The surface we are going to look at lies on the ferredoxin subunit of a non-heme iron oxygenase from Variovorax. The binder covered two neighbouring patches there: a stretch bearing exposed leucine and isoleucine side chains, and a set of strands and loops where glycines leave the backbone accessible.

Here is the target: MTVRLCQWSDVLEGIPLRVVGPRSRQLAVFRVGEEVYVTEAACTHGRAWLTEGGQQGHHVHCPLHGGVFDVRTGASVSPPCTVALRTYRARVEAGFVNLAAEPTETR

And here is the starting minibinder, 92 residues long: SEEERLKEAKKLSKKLVKLINKIFFEGKFSEEEVKELLEELEKFEPDDKSEEFKEFKKTMEKFLKAVEKGEPYIGKWNEWKKAYRRLVRAYQ

Every structure and every effect on binding that I describe came from computation, not experiment.

At the start, binder helix 1 laid F24 and F25 across the target's G53 to Q56 and around its H61. Binder helix 4 ran from the target's E52, past I15 and L12, to D10. Each step made one or two substitutions in the best design so far, which I will call the working design.

The first step was K81E, and the interface was predicted to bind far worse. The binder's lysine had rested against target I15 and hydrogen-bonded to the backbone of T51. With glutamate, which cannot ordinarily donate such a bond, the binder could not be reliably placed.

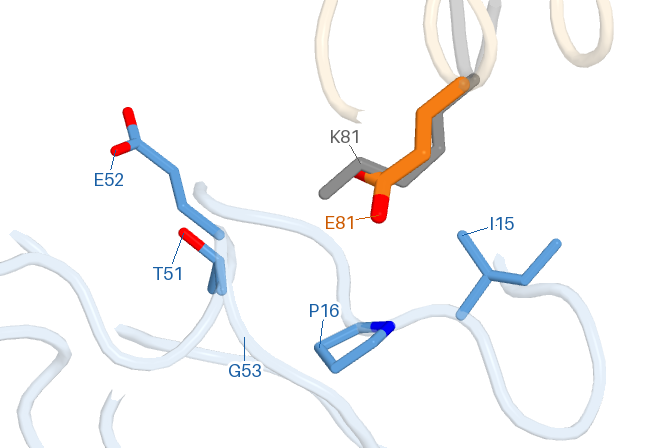
K81E near target I15, T51 and E52, with the old side chain gray, the new one orange and target residues blue. Each close-up shows one of several predicted models, with close polar atoms joined by dashes; only those that persist from model to model count as bonds in the text.

For the K81L variant, the computed strength of binding shrank sharply. Again no dependable pose emerged. Leucine could offer hydrophobic surface to target I15 but nothing to the T51 backbone, so both results suggested that this position needed a hydrogen-bond donor.

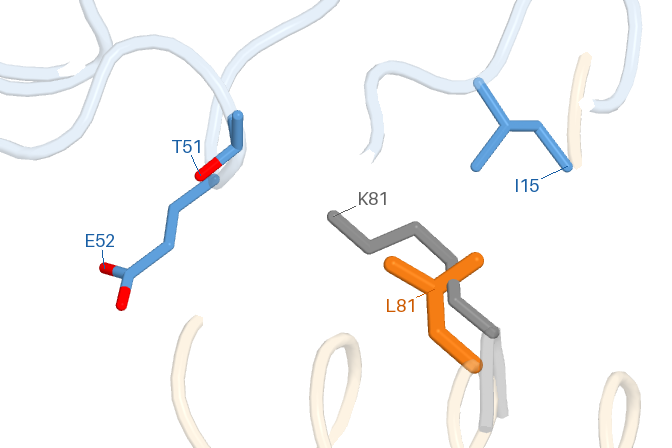
K81L beside target I15, T51 and E52.

Once N78H/R85F was in the sequence, expected affinity was far lower. Binder N78 had touched target E52, while R85 had bonded to the target backbone at D10, I15 and P16. Phenylalanine cannot make those bonds, but with paired substitutions and an uncertain pose, that remained only a plausible cause.

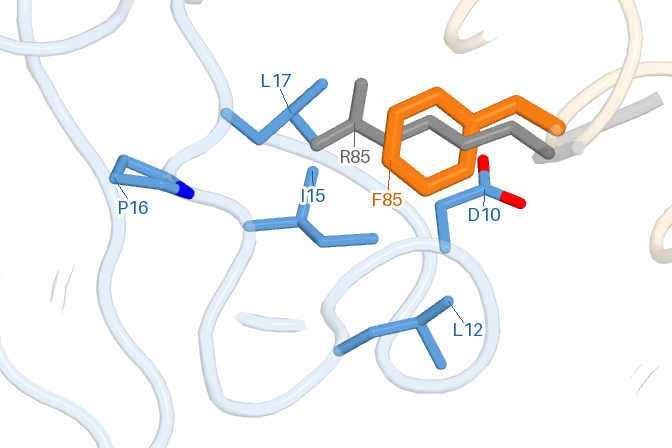
R85F among target D10, I15, P16 and L17.

Next came F24W/F25L, and predicted affinity fell far below that of the working design. At binder position 24, tryptophan kept the target's G53 and G54 but lost H61 and P63. Binder F25 had spread over target G54 to Q56, H59 to H61 and V68, whereas leucine reached only Q56 and H61.

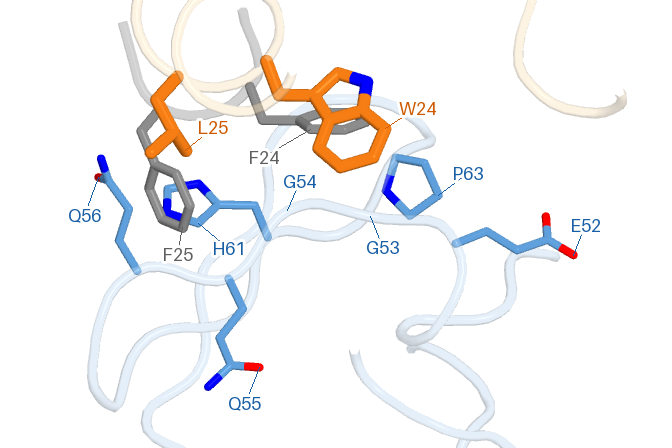
F24W/F25L with target G53, G54, Q56, H61 and P63.

With F24N/Q92T, the modelled interface bound much worse. The asparagine preserved the binder's backbone hydrogen bond to target H61 but gave up G53 and P63. At the binder's tip, threonine lost the bond that Q92 had made to target S9.

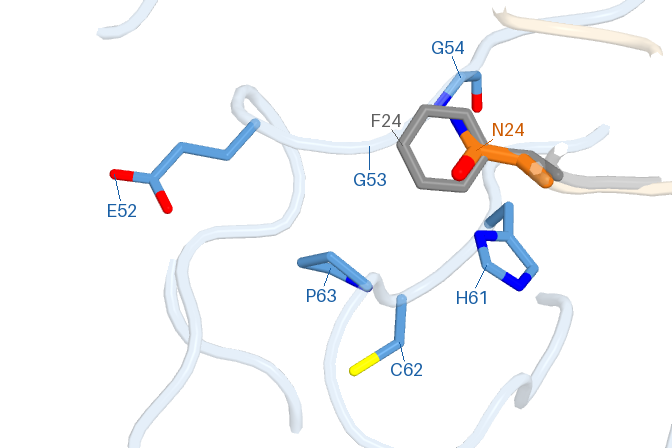
F24N with target G53, G54, H61 and P63.

For F24H/F25L, the predicted strength of binding dropped steeply. The histidine bonded to the backbone of target G54 but left H61, the only target residue the leucine still met. New contacts elsewhere, including binder I74 against target E52, apparently did not compensate.

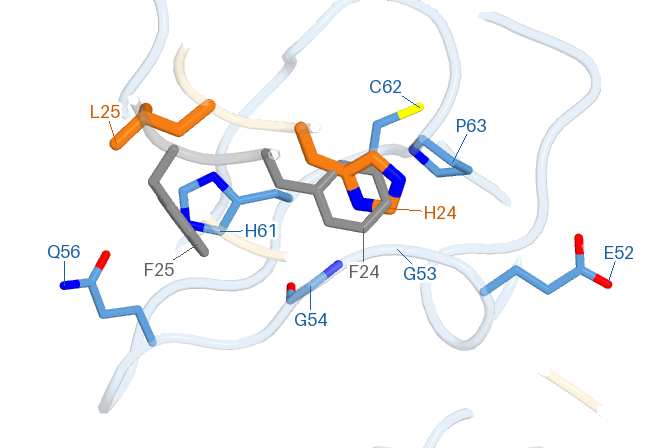
F24H/F25L facing target G53, G54, H61 and P63.

Once F24L/V88A was introduced, computed affinity was much lower. Binder L24 held target G53 and H61 but missed G54 and P63, and alanine no longer reached target L12 as valine had. Both patches lost packing, so either could have been responsible.

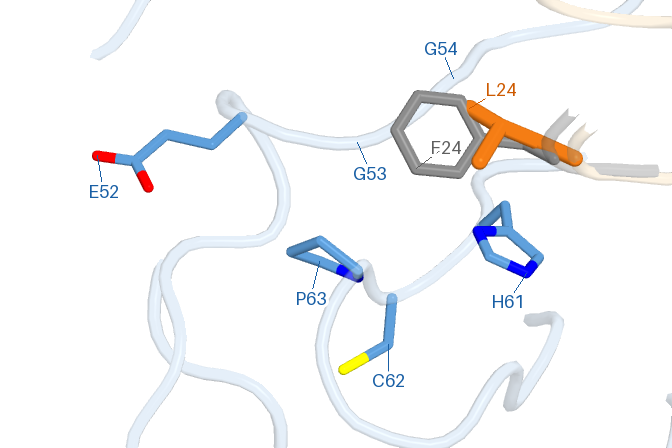
F24L near target G53, G54, H61 and P63.

The next step put F25Y on the binder, and expected affinity decreased greatly. Tyrosine gained a hydrogen bond to the backbone of target H59 and kept Q56 and H61, but lost G54, Q55, V60 and V68. Notice that only a hydroxyl was added. Accommodating it probably pulled the ring out of a close fit.

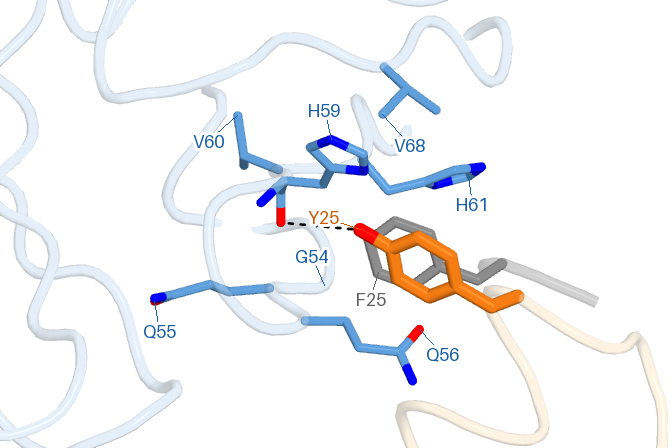
F25Y with target Q56, H59, H61 and V68.

For F25V/V88S, the interface was predicted to bind worse. Binder V25 reached just target Q56 and H61, and S88 only grazed target S9 and L12. The unchanged binder F24 also lost target H61 and P63, hinting that the neighbouring rings helped seat each other.

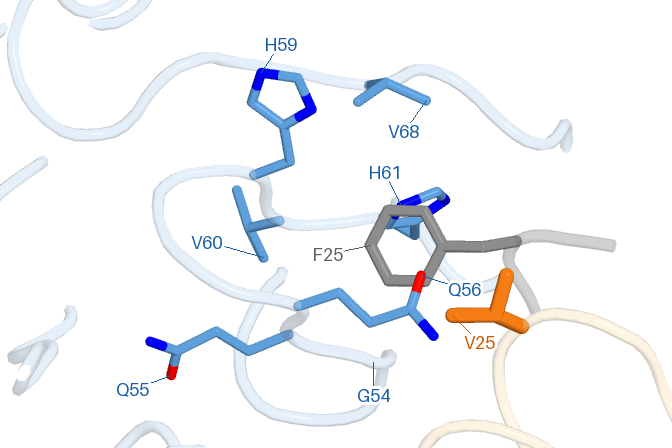
F25V with target G54, Q56, H61 and V68.

With V17A/F24L, the modelled strength of binding shrank. Alanine still touched target I15, as valine had, but the pose shifted. Binder L24 merely brushed target G54, and F25 lost target H59 and V68. A new salt bridge from binder K10 to target D10 was evidently not enough.

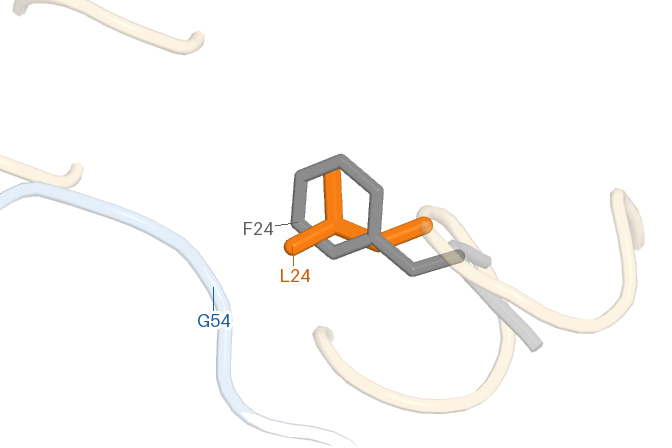
F24L near target G54, with the old binder laid onto the new pose.

Once F24Q/N78K was in place, predicted affinity was lower. Glutamine added a hydrogen bond to target H61 but surrendered G53 and P63. Binder K78 stayed against target E52 while approaching the like-charged target R18, and binder K81 formed a salt bridge with E52. Lost packing, repulsion or both may have outweighed the gains.

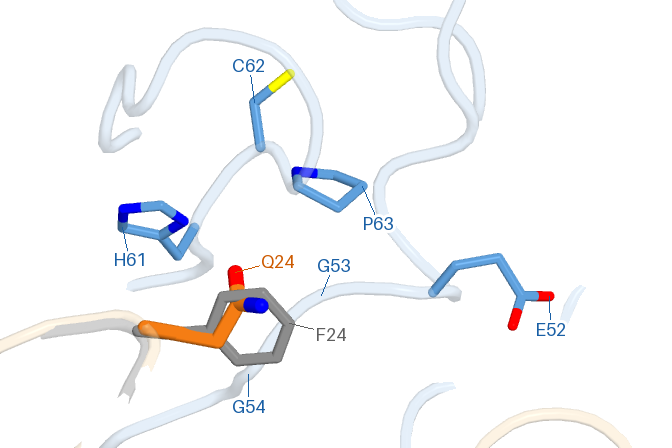
F24Q beside target G53, G54, H61 and P63.

Then came K81Q, and computed affinity increased, making this the working design. Like lysine, glutamine lay against target I15 and bonded to the T51 backbone, while binder I74 picked up target P63. Set beside glutamate and leucine, this suggested that position 81 needed a donor but could do without a positive charge.

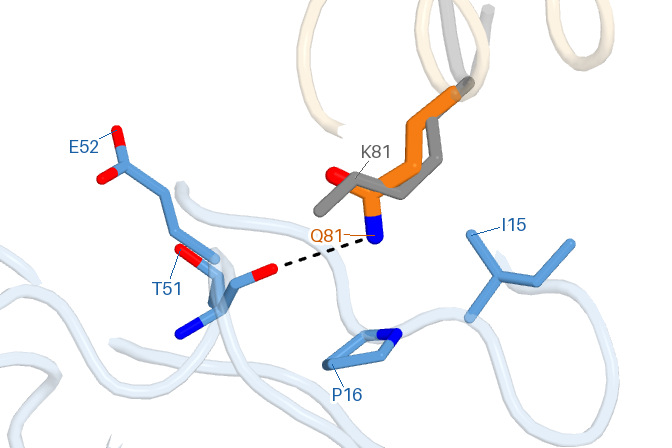
K81Q with target I15, P16, T51 and E52.

With F25L/Q92T added to that design, the interface was expected to bind far worse. Leucine retained only target H61 from the phenylalanine's broad footprint, and threonine let go of target S9. Binder W77 and Q81 also lost their bonds to the target backbone, at G53 and T51 respectively.

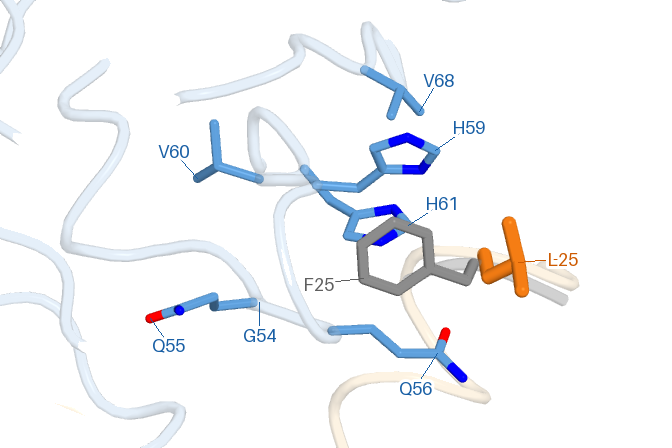
F25L among target Q56, H59, H61 and V68.

For E3K/K62E, the predicted strength of binding stayed about the same, and the pair was not kept. Neither binder position made steady contact with the target before or after, which probably explains why reversing their charges mattered so little.

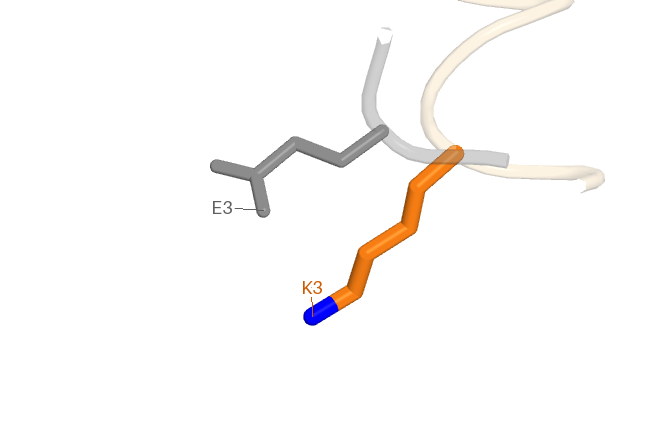
E3K, with no target residue close enough to be drawn.

Once F24M was in the sequence, modelled affinity was lower. Methionine preserved contact with target G53, H61 and P63, including the hydrogen bond from its own backbone, yet lost G54. This substitution isolated position 24, and it suggested that a flat ring covered the glycine backbone better than a flexible chain.

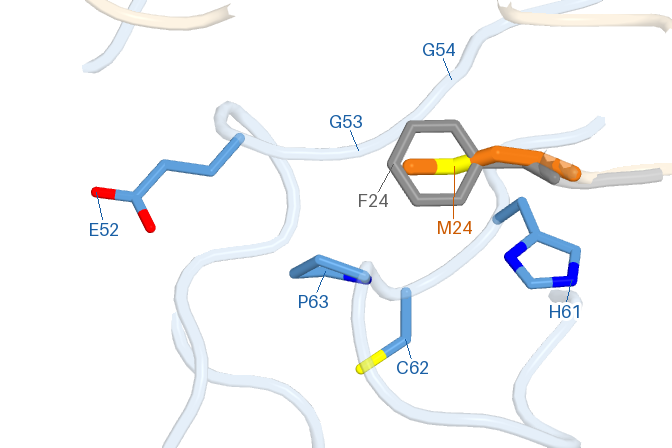
F24M against target G53, G54, H61 and P63.

The following step put N78R/W80F on the binder; predicted affinity increased, and both joined the working design. Where asparagine had simply touched target E52, arginine added a salt bridge. Phenylalanine only skimmed target I15, on which tryptophan had rested. The salt bridge is the tempting explanation, but neither substitution was tried alone.

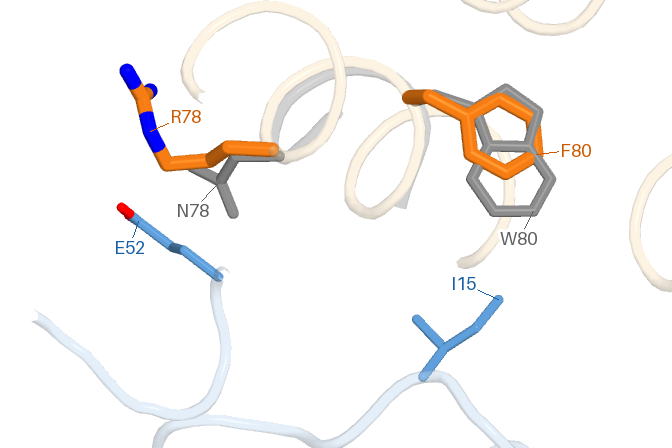
N78R/W80F with target I15 and E52.

For L6V/V88L, the interface was computed to bind better, and this pair was kept too. Binder position 6 had no steady target contact either way, while L88 sat against target L12 as valine had. The larger side chain may have fitted more snugly, but the contacts alone did not explain the gain.

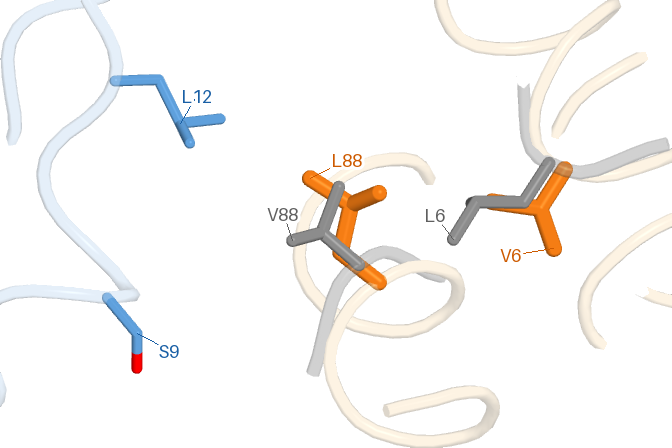
L6V/V88L with target S9 and L12.

That left L6V/N78R/W80F/K81Q/V88L as the best design overall, predicted to bind far better than the start.

Here is its sequence: SEEERVKEAKKLSKKLVKLINKIFFEGKFSEEEVKELLEELEKFEPDDKSEEFKEFKKTMEKFLKAVEKGEPYIGKWREFQKAYRRLLRAYQ

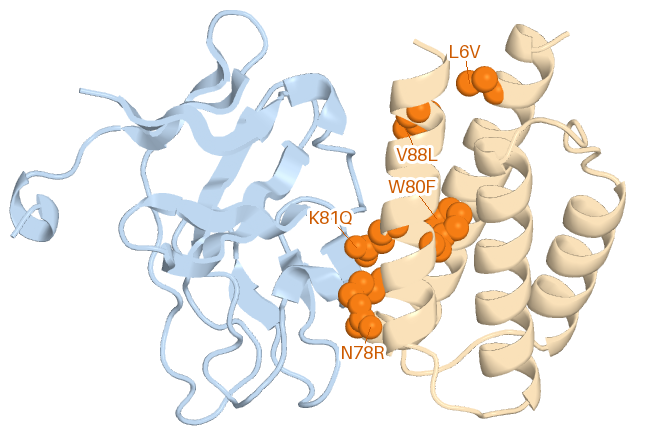
The whole final complex, with the target pale blue, the binder pale orange and side chains that differ from the start as orange spheres.

So what did this target want? The predictions favored phenylalanine at binder positions 24 and 25, covering the target's glycines and the surface around H61. Every variant that replaced either ring fared worse, even when it added a hydrogen bond.

Along binder helix 4, they favored a donor at 81 for the target's T51 backbone, preferably glutamine, and disfavored glutamate or leucine there. With less certainty, because these positions changed in pairs, they favored arginine at 78 facing target E52, together with phenylalanine at 80; arginine kept at 85 for the target backbone; and leucine rather than a small residue at 88, against target L12. Above all, they argued against trading close aromatic packing for an extra polar contact.